# Substitutions in a minibinder against the Crenobacter Rho-binding antiterminator

Target, the Rho-binding antiterminator from Crenobacter: MAGENMARPLCCKNPVFQESTMSSTYRPVACDYYSELELTCLSRKRCAIHYHDDAGREFETLARITDLVTRDAQEFAVLDDGGEIRLDRLISVDGKRRADYGEE

Starting minibinder: QKELKELLIKEYQRWRQKRRREFRRSIRKILKKNPSPEEIREYYYNFKKMLKEAFRIVLRLLQ

Predicted starting complex, target first:
Amino acid sequence: MAGENMARPLCCKNPVFQESTMSSTYRPVACDYYSELELTCLSRKRCAIHYHDDAGREFETLARITDLVTRDAQEFAVLDDGGEIRLDRLISVDGKRRADYGEE
Amino acid sequence: QKELKELLIKEYQRWRQKRRREFRRSIRKILKKNPSPEEIREYYYNFKKMLKEAFRIVLRLLQ
């Protein structure tokens, strides 16, 4: 699945998912994990980012996090390829697994 | 320049750690007063807002 690492997903990108029932409720990630993401962003390090979608399908990309933004009480990582990942969908960034930072 | 940017990141990290320690002390004192859930949420929101504002400034300075 070469360059279609879902990096250019014509399908899933902006589907009409109004009223998506697959647990779209955002719960903020652990404060320490957010701090790790900030440092990764500030360092401009190109790193492996492992994440999943609402259906549980897993993806991996090599990218830089260029910004962390908040919209509608949700937090996103902005990537240098133009993509955005809601932080609760992250599995690991630069080897740092979100599940290892479970407490606030 | 690159060395200056690395220093800025280190200083931000130190500042953030200090603010977090201070926040933990403050939240413990506040929790002793049996605050409402809304008061607790507001306290966390204001702390996170401060950190995000600082992050915005640091990111802009690194560009």

All structures and binding outcomes described here are computed, not measured.

## 1. R16S

R16, on binder helix 1, packs against and hydrogen-bonds to target S35 and forms a salt bridge with target E38. Next to the starting design, the R16S variant is predicted to bind far worse. No reliable pose emerges, but serine is probably too short to reach E38. The starting sequence remains the working design.

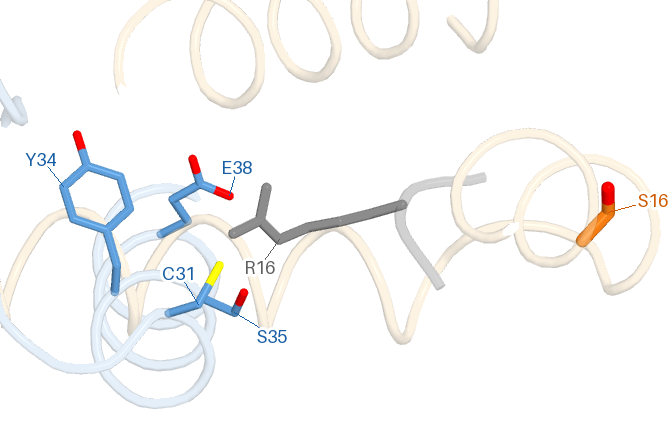
R16S overlaid on the earlier pose near target S35 and E38, with the old side chain gray, the new one orange and target residues blue. Only one of the repeated predictions is pictured each time, with dashes for its possible hydrogen bonds; only those that persist from model to model count as bonds in the text.

## 2. Y12R/R56Y

Binder Y12 hydrogen-bonds to target E38 and rests against L42. R56, on binder helix 2, pairs with target D67 and hydrogen-bonds to the L68 backbone. With Y12R/R56Y, predicted affinity is diminished versus the working design. The binder adopts a different pose, with R12 against target E104 and Y56 lacking a stable partner. Either substitution could be responsible.

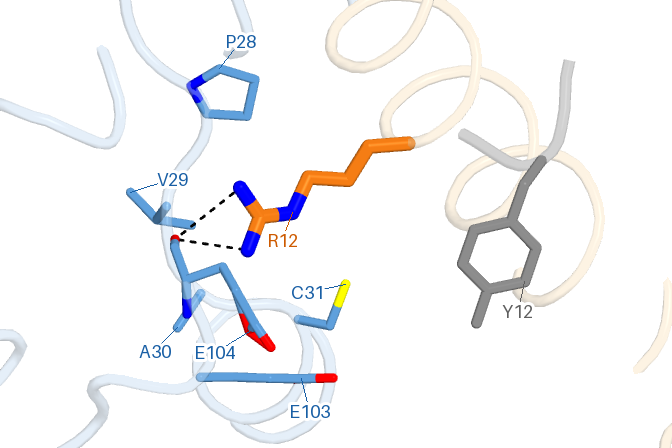
Y12R near target P28, C31 and E104, with the old binder overlaid on the new pose.

## 3. Y12L

This variant changes only binder Y12, the partner of target E38 and L42. With Y12L, the binder is expected to bind far more loosely than the working design, and it cannot be placed with confidence. Leucine keeps hydrophobic character, which suggests that the tyrosine's ring, its hydroxyl or both matter.

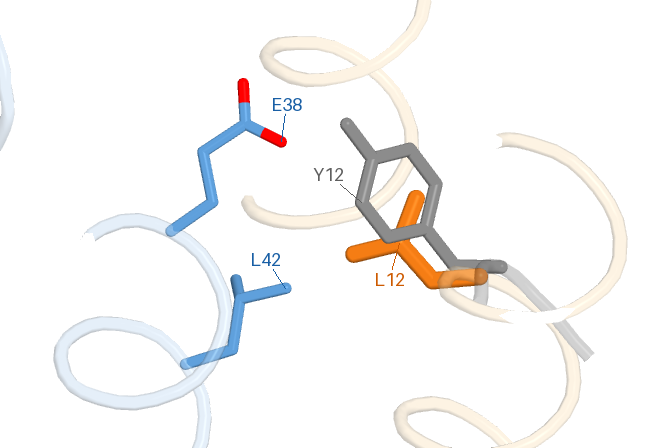
Y12L overlaid on the earlier pose beside target E38 and L42.

## 4. L59K

Binder L59, on helix 2, lies against target L42 and D67. The binder carrying L59K outperforms the working design in predicted binding. K59 keeps these contacts and adds a hydrogen bond to the target T66 backbone. Lysine's methylene chain likely stands in for leucine while its amine reaches a backbone carbonyl. L59K is carried forward.

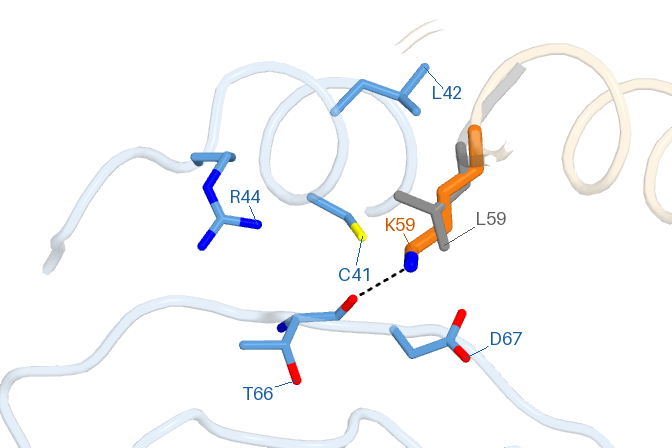
L59K beside target L42, T66 and D67.

## 5. F23Y/V58S

Binder F23 has no persistent target contact, whereas binder V58 sits against target L42. Next to the working design, the F23Y/V58S variant is predicted to bind far worse. Y23 remains unengaged and S58 still meets L42. Binder K48 gains a salt bridge with target E75, and binder Y12 loses packing against target E38. A polar hydroxyl beside hydrophobic L42 is a plausible cause, although V58S is not tested alone.

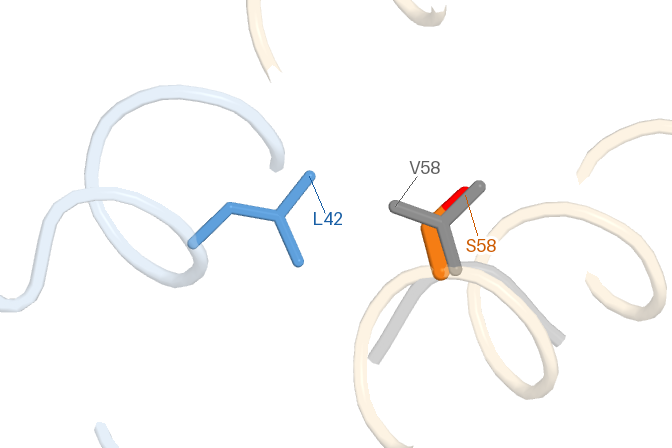
V58S beside target L42.

## 6. F55N

Binder F55, on helix 2, nestles among target E38, C41, L42 and L68. With F55N, computed affinity is greatly diminished versus the working design. No dependable pose is obtained. The small, polar asparagine presumably cannot cover this largely nonpolar patch.

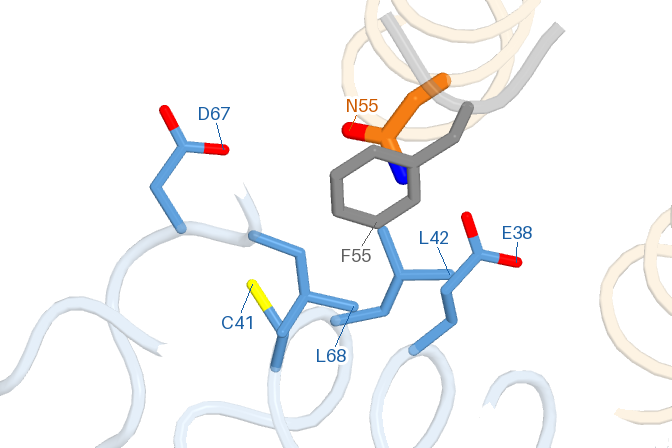
F55N among target E38, C41, L42 and L68.

## 7. F55Y

This substitution adds a hydroxyl to the same binder ring, which contacts target E38, C41, L42 and L68. With F55Y, the binder is expected to bind far more loosely than the working design. Its placement is uncertain, so contacts cannot explain the result. The site may lack room or a partner for the hydroxyl.

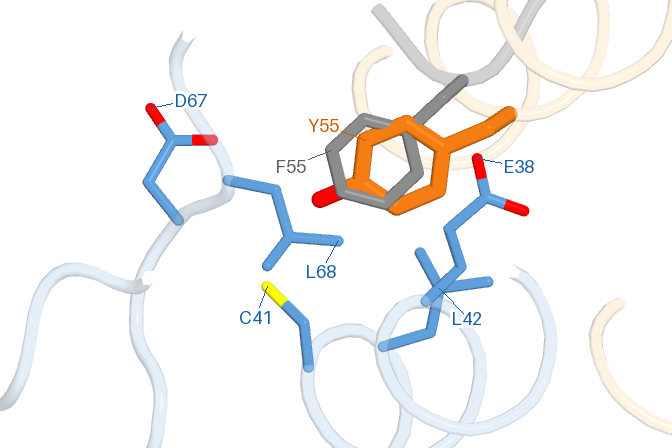
F55Y among target E38, C41, L42 and L68.

## 8. R16Q/R20L

Binder R16 engages target S35 and E38, while binder R20 forms salt bridges with target D32 and E104. The binder carrying R16Q/R20L far outperforms the working design in predicted binding.

Q16 hydrogen-bonds to target E38 and the S35 backbone and packs against S35 and L39, while L20 rests on target C31 and D32. Binder R24 now pairs with D32, and binder K48 contacts C31 and hydrogen-bonds to the target V29 backbone. Glutamine seems to preserve arginine's polar reach while leucine adds nonpolar contact, but their contributions cannot be separated. Both join L59K in the working design.

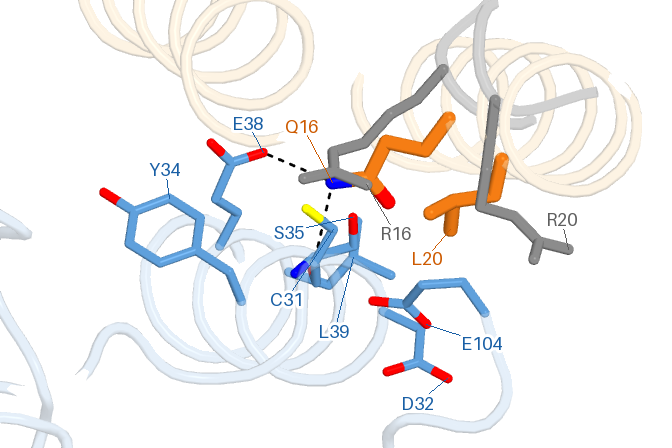
R16Q/R20L near target C31, D32, S35, E38 and L39.

## 9. Q16T/K52Y

Binder Q16 touches target S35, E38 and L39. Binder K52 lies against target Y34, hydrogen-bonds to T70 and forms a salt bridge with E75. Next to the working design, the Q16T/K52Y variant is predicted to bind worse. T16 only grazes S35. Y52 keeps the Y34 contact and hydrogen-bonds to the target L68 backbone, which binder R56 ceases to do. Threonine's shorter reach and the lost charge pair may both contribute.

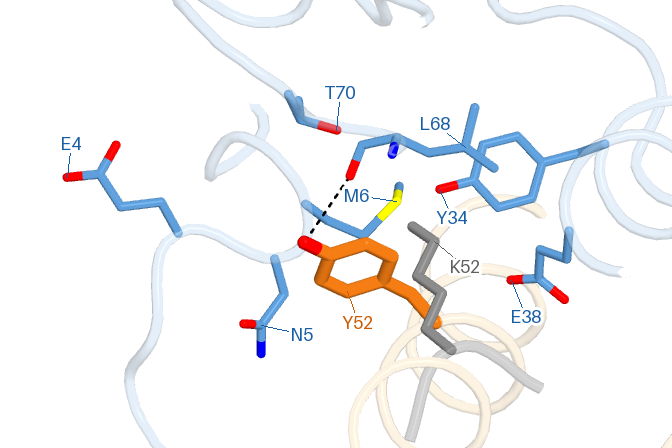
K52Y near target Y34, L68 and T70.

## 10. I27M/Y44F

Binder I27 brushes target E104, while binder Y44 lies against that residue and hydrogen-bonds to its backbone. With I27M/Y44F, the working design's predicted affinity is roughly retained. M27 has no lasting contact and F44 skims target C31. As the last residue of the chain, E104 may be too mobile to contribute much. Neither substitution is kept.

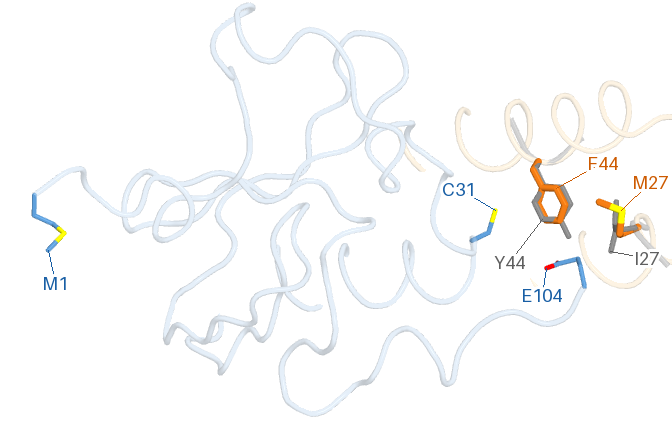
I27M/Y44F near target M1, C31 and E104.

## 11. F47H/K52Y

Binder F47 rests on target C31, and binder K52 engages target Y34, T70 and E75. With F47H/K52Y, the binder is expected to bind far more loosely than the working design. H47 still meets C31, but Y52 trades the lysine's contacts for a hydrogen bond to the target L68 backbone. Binder R56 loses its bond there, and binder K48 loses packing against E75. This rearrangement, the more polar ring beside C31, or both could account for the decline.

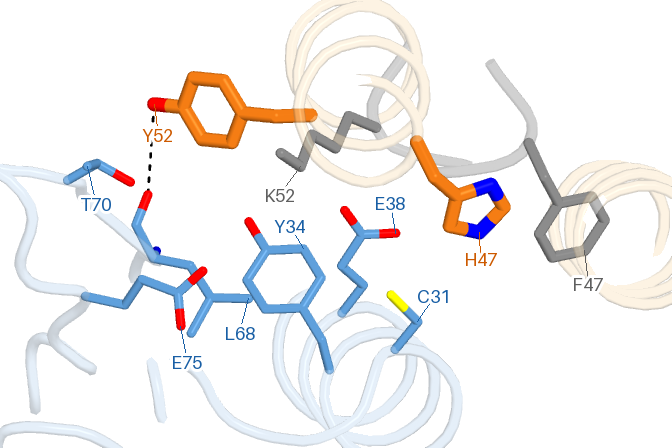
F47H/K52Y near target C31, Y34, L68, T70 and E75.

## 12. E42Q/Y45H

Binder E42 and Y45, on helix 2, make no sustained contact with the target. The binder carrying E42Q/Y45H approximately matches the working design in predicted binding. The new side chains are equally unengaged, which probably explains the tolerance. The working design is unchanged.

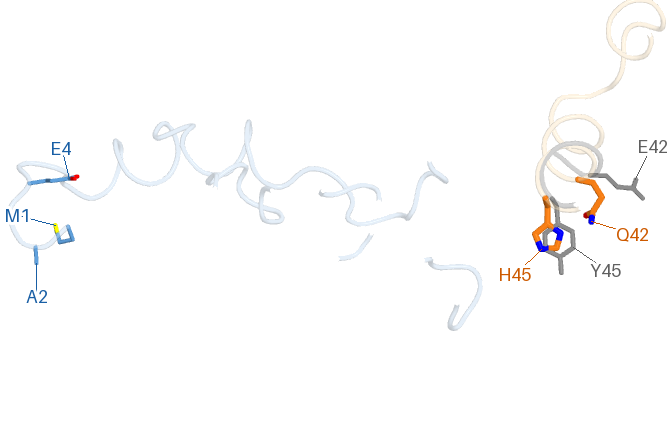
E42Q/Y45H shown with target M1, A2 and E4.

## 13. Q16F

Binder Q16 hydrogen-bonds to target E38 and the S35 backbone and also touches L39. Next to the working design, the Q16F variant is predicted to bind far worse. F16 lies against target D32 and S35 without hydrogen bonds, and binder L20 loses contact with target C31. Together with the serine and threonine variants, this suggests that position 16 needs both length and a polar tip.

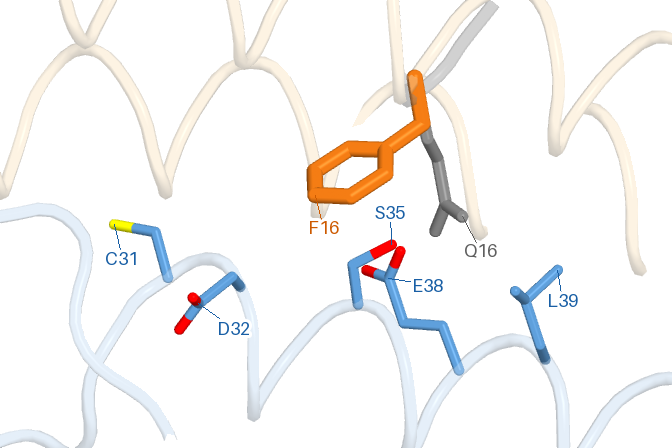
Q16F near target D32, S35, E38 and L39.

## 14. K52A/F55L

Binder K52 contacts target Y34, T70 and E75, and binder F55 contacts target E38, C41, L42 and L68. With K52A/F55L, modelled affinity is diminished versus the working design. A52 scarcely reaches E38, and L55 retains only E38 and L42. Binder Y12, R56 and K59 also lose interactions. New contacts with target P28 and C31 apparently fail to compensate for the smaller side chains.

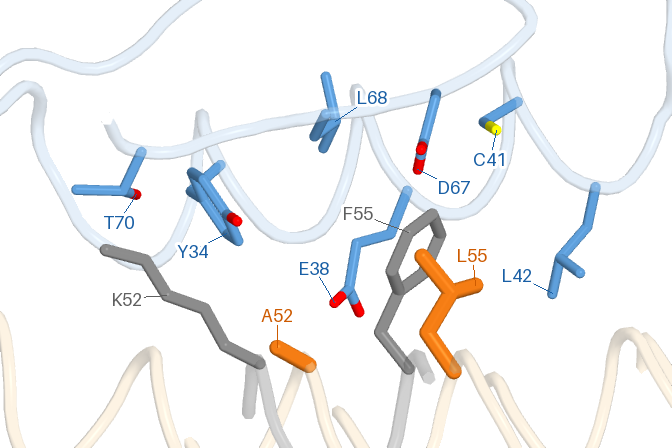
K52A/F55L near target Y34, E38, C41, L42 and L68.

## 15. F23L/Y44M

In the working design, binder F23 and Y44 both lie against target E104. With F23L/Y44M, the binder is expected to bind about as tightly as that design. L23 meets target C31, M44 meets target E103, and binder R24 loses its salt bridge with target D32. These exchanges may be minor or may cancel out. Neither substitution is carried forward.

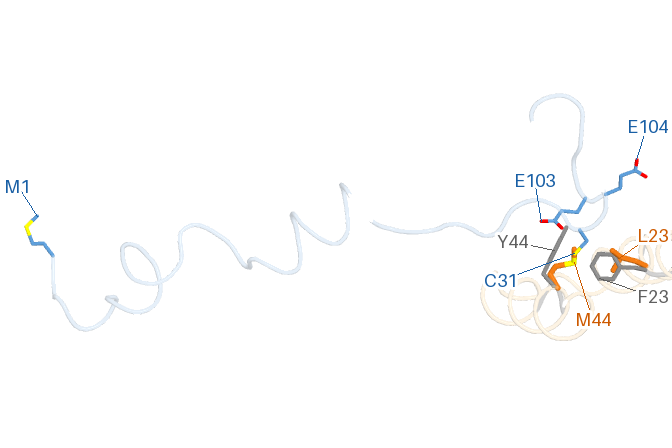
F23L/Y44M near target C31, E103 and E104.

## 16. Y44A

This substitution removes the ring of binder Y44, which contacts target E104 and hydrogen-bonds to its backbone. The binder carrying Y44A roughly matches the working design in predicted binding. A44 lightly touches target C31 and E103, and binder F23 gains contact with C31. Binder K59 exchanges packing against target L42 for a salt bridge with D67, while binder R24 loses its bridge to target D32. The tyrosine appears dispensable, but Y44A is not adopted.

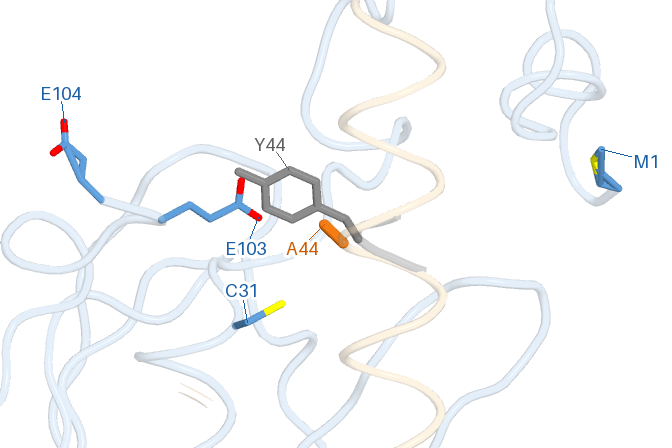
Y44A near target C31, E103 and E104.

## Final design and target preferences

The best design overall is R16Q/R20L/L59K, from variant 8. Its interface is modelled with confidence, and it is predicted to bind far better than the starting design.

Final sequence: QKELKELLIKEYQRWQQKRLREFRRSIRKILKKNPSPEEIREYYYNFKKMLKEAFRIVKRLLQ

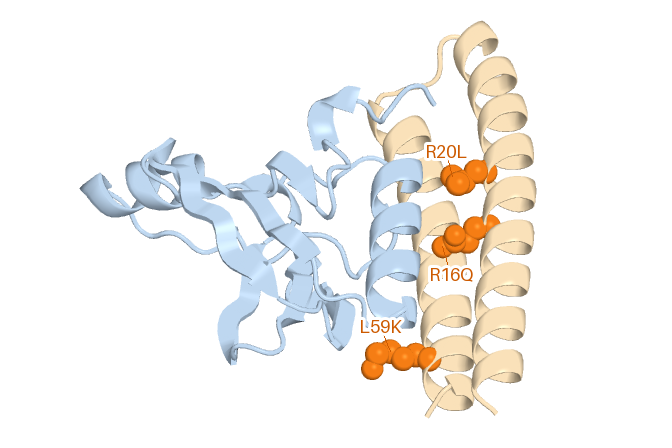
The final complex, with the target pale blue, the binder pale orange and the R16Q/R20L/L59K side chains as orange spheres.

The predictions favor a binder that covers target L42 with nonpolar surface, supplied here by binder I9, Y12, F55, V58, L62 and the stem of K59. Phenylalanine is preferred at binder position 55, where even tyrosine fares poorly, and tyrosine is preferred at 12. Position 16 suits a long hydrogen-bond donor that reaches target E38, with glutamine alongside leucine at 20 the best combination tried.

Along binder helix 2, the predictions favor long basic side chains: K52 toward target T70 and E75, R56 toward target D67, and K59 toward the target T66 backbone, although only the last is tested in isolation. Binder positions 27, 42, 44 and 45 tolerate the substitutions tried. The predictions argue against short or aromatic side chains at 16, leucine at 12 and polar groups at 55. Paired substitutions also suggest avoiding added polarity at 47 and 58 and loss of charge at 52 and 56.